A nanobody against a Nitrospira winged helix-turn-helix domain

The target is a winged helix-turn-helix domain-containing protein from Nitrospira sp., with this sequence: MLRTDALESAIRQELARVGTCTLEELNERVPYYSWNQVFSAVDRLSRAGTVTLQRPDSSDYILSLAPR

The binder is a nanobody of 126 residues, which starts as: QVQLQESGGGLVAAGGSLRLSCAASGNSGEIANTGWYRQAPGKERELVASITSRGRTQYADSVKGRFTISRDNAKNTVYLAMASLKPEDTAVYYCAAYVLDPLPGGPNSARLSTYWGQGTQVTVSS

Computed backbone of the complex, before any changes:
Amino acid sequence: MLRTDALESAIRQELARVGTCTLEELNERVPYYSWNQVFSAVDRLSRAGTVTLQRPDSSDYILSLAPR
Amino acid sequence: QVQLQESGGGLVAAGGSLRLSCAASGNSGEIANTGWYRQAPGKERELVASITSRGRTQYADSVKGRFTISRDNAKNTVYLAMASLKPEDTAVYYCAAYVLDPLPGGPNSARLSTYWGQGTQVTVSS
Repeated sequence: MLRTDALESAIRQELARVGTCTLEELNERVPYYSWNQVFSAVDRLSRAGTVTLQRPDSSDYILSLAPR
Repeated sequence: QVQLQESGGGLVAAGGSLRLSCAASGNSGEIANTGWYRQAPGKERELVASITSRGRTQYADSVKGRFTISRDNAKNTVYLAMASLKPEDTAVYYCAAYVLDPLPGGPNSARLSTYWGQGTQVTVSS
């Protein structure tokens, strides 16, 4: 529970800093967390409407903060 | 929607081996990551191993050198090969998939969703 809040905050801060990144790039920037922790946090943020995932073509998905 | 079916669990003597399978089916987006978790009675569910779509793997420290995760893309199946099993490995093992599901309103919009299997029991006798 508490670690989820810290990770979600770090994800929001990183996206605010860089604008967009892939899920793998995001995981490299939060190195104290496993891929599964990061993916679970992104799932929650996406369901809450806080982040957006886009796949411009058949390539990797791009993560960004949702517009307000 | 993705359905995950685990198989390969059972009763095995300490020092023995098992291979778990997680077969994915359904009409969905691409699986970004597949992981094996386990939960022993009275304990929290913990990550055992995971593999990304590009083949990078992670393992819990308690299973490194004994367990191997792998993927067969042709069969949409992820495997967990477990060797040198210990009584401490006794748990229900769950497969989880992190899937990038398309959203209504365009092919470029998606959501990361988590799907779980029903679990398969592994019991390691001393």

The site includes target residues in helices (among them E24, W35, N36, F39, V42 and D43), in strands (L53 and Q54) and in loops (such as S34, R55 and Y61). It thus offers aromatic and aliphatic surface alongside charged and polar groups.

All structures and outcomes here are computed by a structure prediction model, and none is measured in an assay. Each mutant is compared with the baseline, the best design up to that point. Numbering runs sequentially along each chain and follows no antibody scheme. The starting nanobody has no reliable pose on the target, so we cannot yet say what its residues touch.

We begin with S113I, which replaces a small polar serine in the binder's CDR3 with a branched hydrocarbon. The swap is expected to reduce affinity. The mutant's pose is also uncertain, so no contact explains the loss.

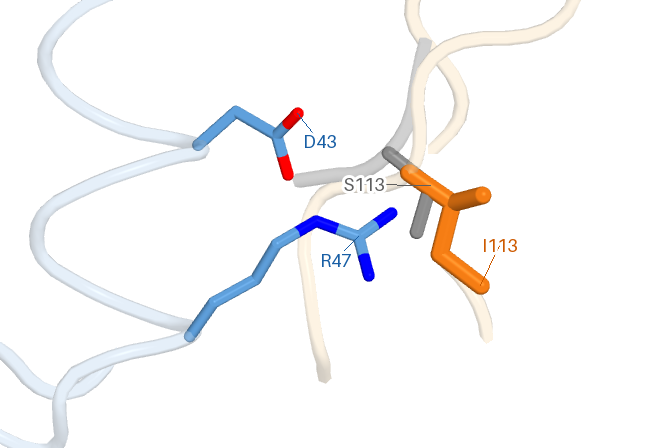
S113I near target D43 and R47, with the old side chain in gray, the new one in orange and target residues in blue. Dashes in these pictures mark polar contacts in a single prediction; a bond that most other predictions lack is treated as absent in the text.

R111Y exchanges a positive charge in CDR3, with no established partner, for an aromatic ring. The calculation disfavors it. Tyrosine is common in antibody interfaces, but here it brings no dependable pose.

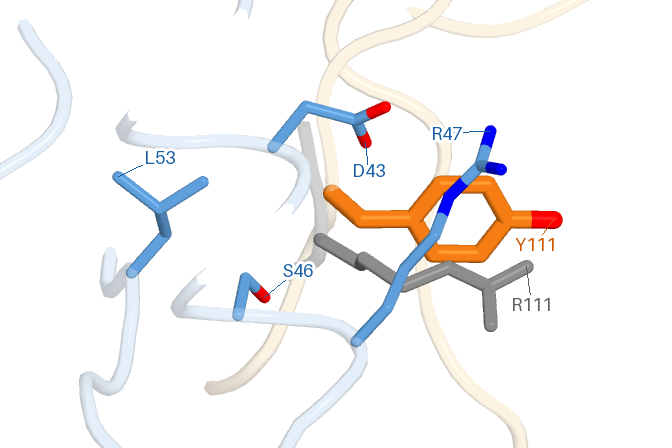
R111Y with target D43, S46, R47 and L53.

In CDR1, N33V turns an amide with no known contacts into a small hydrophobic group. Predicted affinity stays about the same, and the binder's placement remains unclear.

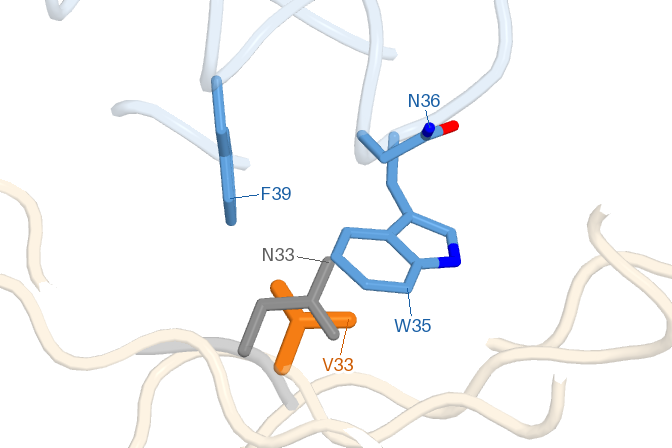
N33V with target W35, N36 and F39.

L112I moves the branch point of a CDR3 side chain whose contacts are likewise unknown. This is predicted to be harmless, though it does not settle the pose.

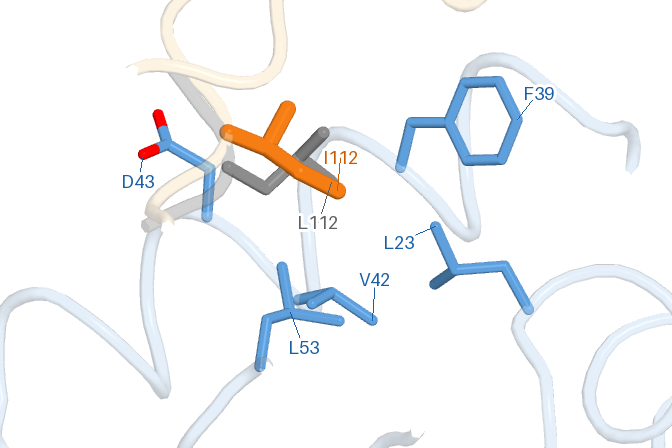
L112I with target L23, F39, V42, D43 and L53.

L100D puts a negative charge in place of another CDR3 leucine, again without an assigned partner. The swap is predicted to be harmful. The pose is still unreliable, so we can only guess that this position prefers hydrocarbon to a carboxylate, which is costly to remove from water.

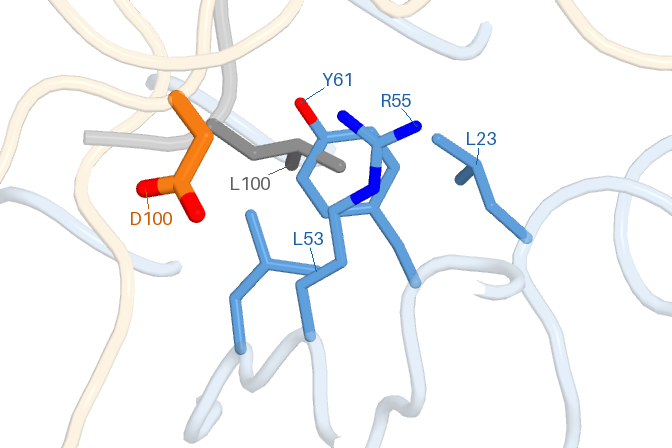
L100D with target L23, L53, R55 and Y61.

S50R introduces a long, charged side chain at the start of CDR2, where the serine's contacts are undefined. Affinity is expected to fall. Crowding is possible, but there is no trustworthy complex in which to check.

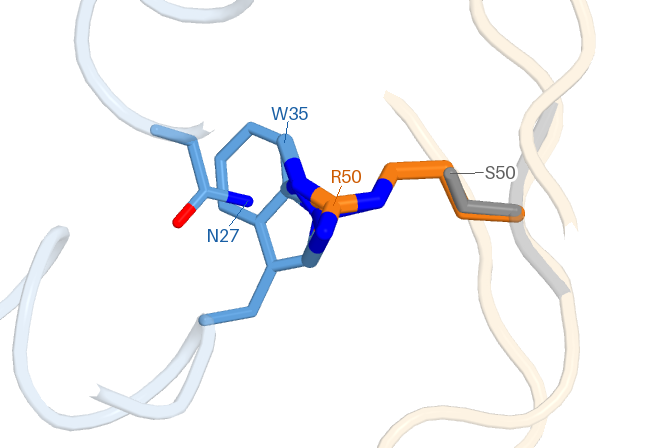
S50R with target N27 and W35, the old binder laid onto the new pose.

T57S removes a methyl group from a CDR2 threonine with no known partner. The calculation is indifferent, and the pose stays uncertain. The starting design is still the baseline.

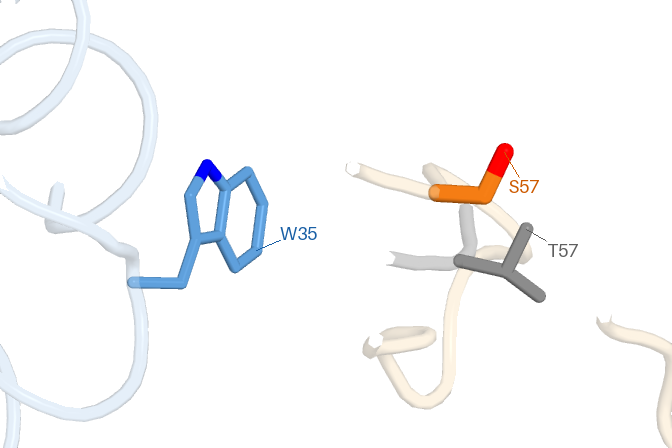
T57S with target W35.

L100I exchanges the CDR3 leucine, its contacts still undefined, for its isomer. This swap is expected to enhance affinity, and it enters the baseline. The model now places the binder well enough to show I100 resting against target Y61. Isoleucine branches nearer the backbone than leucine and may fit that ring better or steady the loop. Together with the aspartate result, this suggests that both hydrophobicity and shape matter here.

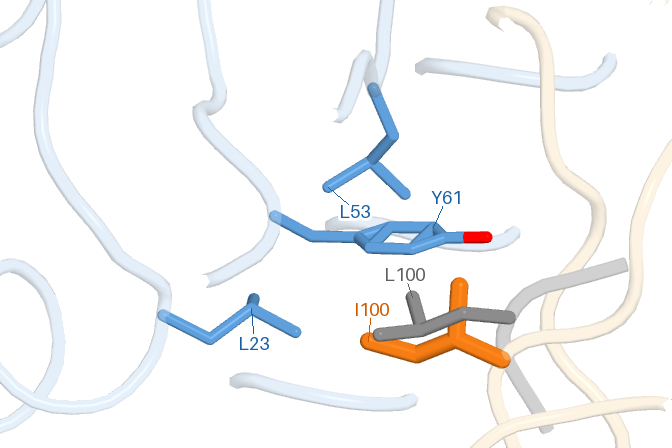
L100I with target L23, L53 and Y61.

S109T adds a methyl group to a CDR3 serine that only grazes target L53. The prediction is essentially unchanged, and the baseline stays. Threonine makes the same marginal contact, so the methyl apparently finds little to do.

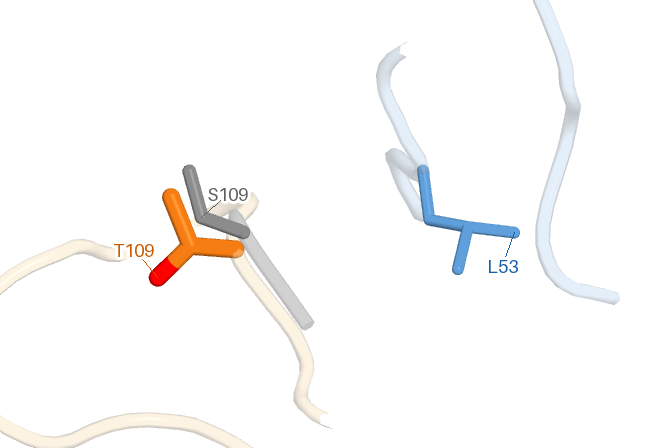
S109T with target L53.

S113R places a positive charge where the binder's serine just brushes target F39. It is predicted to be harmless, with no gain to carry forward. Arginine reaches F39 no better, which suggests a position at the edge of the interface.

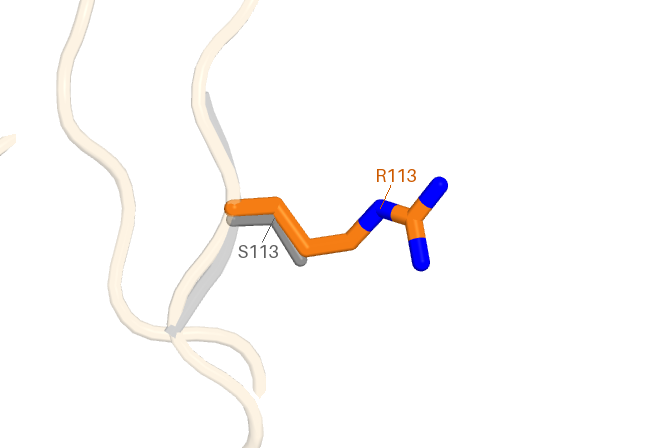
S113R, with no target residue close enough to be drawn.

The next mutant combines N33F, T52N and S109T. In the baseline, N33 of CDR1 lies against target W35. T52 of CDR2 contacts W35 and E24 and forms a hydrogen bond to the latter, while S109 grazes L53. The calculation strongly favors the combination, and all three swaps join the baseline.

F33 now spans target W35, N36 and F39. N52 keeps the hydrogen bond to E24 and the contact with W35 but no longer packs against E24, and T109 lightly touches L53 and Y61. Elsewhere in the binder, S50, R56 and Q58 close in on W35, while Y98 loses a hydrogen bond to N36. A plausible reading is that phenylalanine fills the space by two target rings, which asparagine and valine are too small to do. However, neither N33F nor T52N is tested alone, and S109T by itself makes no predicted difference, so the credit belongs to the set.

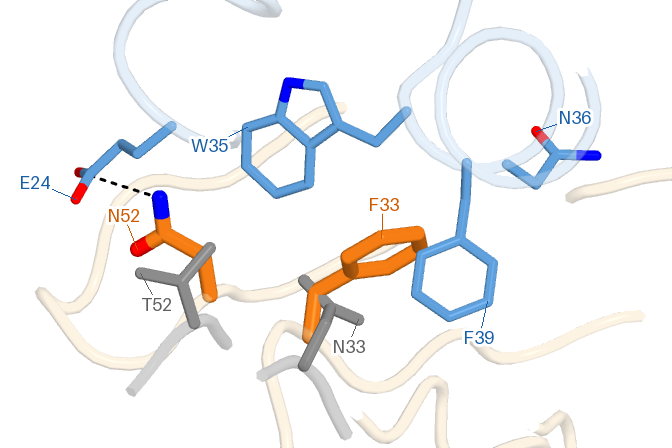
T52N and N33F with target E24, W35, N36 and F39.

Y98H shortens an aromatic residue in CDR3 that lies against target N36 and F39. The swap is predicted to be helpful and is kept. H98 retains only the F39 contact. The binder's framework residue Y37 now meets N36, while its R54 stops packing against E24. Perhaps the smaller ring still covers F39 while letting the framework approach, and the tyrosine hydroxyl may be dispensable once its hydrogen bond is gone.

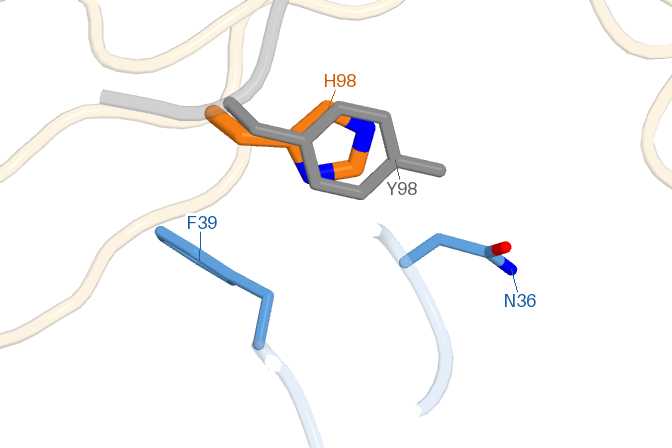
Y98H with target N36 and F39.

G106L gives a side chain to a CDR3 glycine that has no persistent contact with the target. The calculation favors it, and it becomes part of the baseline. Leucine has no persistent contact either, so the interface does not explain the gain. Replacing glycine restricts the backbone, which might help hold the loop in shape.

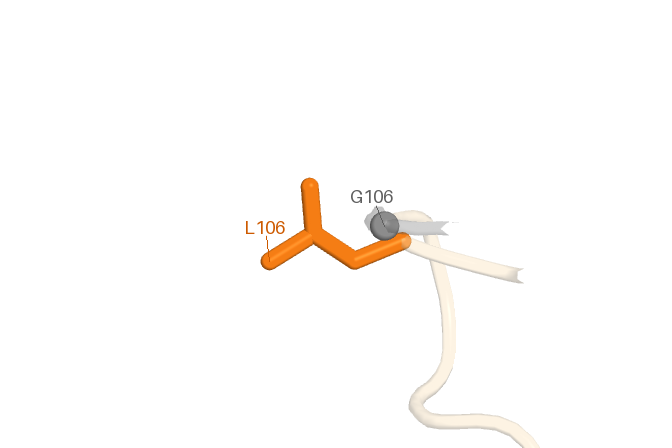
G106L, with no target residue close enough to be drawn.

S113D tries a negative charge at the serine that brushes target F39. Expected affinity hardly moves, and serine stays. Aspartate touches F39 just as faintly. Either charge is therefore tolerated at this peripheral position. The earlier penalty for isoleucine, computed on a baseline without a reliable pose, remains unexplained.

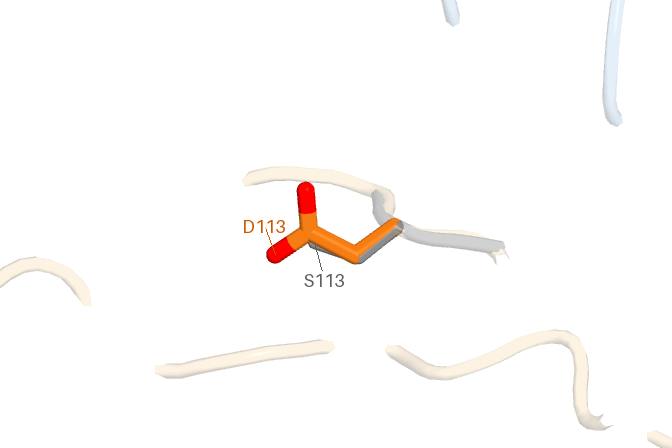
S113D, with no target residue close enough to be drawn.

H98G removes the binder's ring that rests on target F39. This is expected to reduce affinity sharply, so histidine is retained. Glycine scarcely reaches F39, and the interface rearranges. Binder E30 gains a salt bridge to target R55, A32 meets F39, and L47 meets S34. Meanwhile, binder R56 leaves W35, and A110 loses its backbone hydrogen bond to L53. A ring at 98, whether tyrosine or histidine, probably helps hold the two proteins in register. Note that new contacts, even a salt bridge, need not make up for those lost.

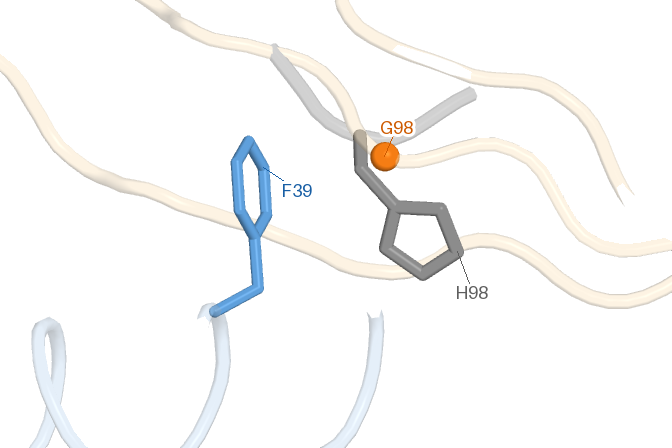
H98G with target F39.

T57N substitutes an amide for the CDR2 threonine, which now lightly touches target W35. The calculation finds little to choose between them, and the baseline is unchanged. Asparagine makes the same slight contact. As serine is also tolerated on the starting design, this side chain seems to contribute little.

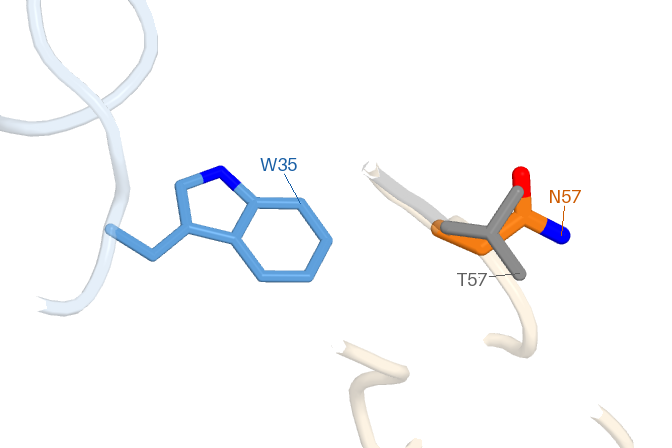
T57N with target W35.

The best design overall carries N33F, T52N, Y98H, L100I, G106L and S109T. It is predicted to bind far better than the start, and its interface is modelled with confidence. Its sequence is: QVQLQESGGGLVAAGGSLRLSCAASGNSGEIAFTGWYRQAPGKERELVASINSRGRTQYADSVKGRFTISRDNAKNTVYLAMASLKPEDTAVYYCAAHVIDPLPGLPNTARLSTYWGQGTQVTVSS

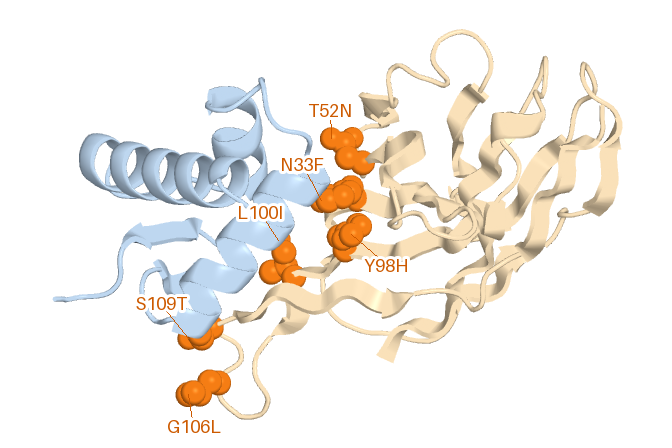
The whole final complex, with the target in pale blue, the binder in pale orange and side chains that differ from the start as orange spheres.

What does this target want from a binder? The predictions favor covering its aromatic residues. In the final model, target W35 is surrounded by binder F33, S50, N52, R56 and Q58, and Q58 also forms a hydrogen bond to its backbone. Target F39 is met by F33, H98 and L112, with L112 extending to V42, D43 and L53. Target Y61 lies against I100 and A110. The preferred side chains are a compact ring at 98, a branched hydrocarbon at 100 and, on the evidence of the combined mutant, phenylalanine at 33 with asparagine at 52.

Polar contacts complete the modelled interface. Binder R54 packs against target E24 and forms a salt bridge with it, while N52 no longer shows its hydrogen bond there. The CDR3 backbone makes hydrogen bonds from P107 to target Y61, from N108 to the backbone of R55 and from A110 to the backbone of L53. The shape of this loop is therefore likely to matter, and leucine is favored over glycine at 106 even without a lasting contact.

Above all, the predictions argue against stripping the side chain from position 98. They also disfavor aspartate at 100, arginine at 50, tyrosine at 111 and isoleucine at 113, although those comparisons lack a reliable pose. Small polar swaps at 57 and charges at 113 are predicted to offer little either way.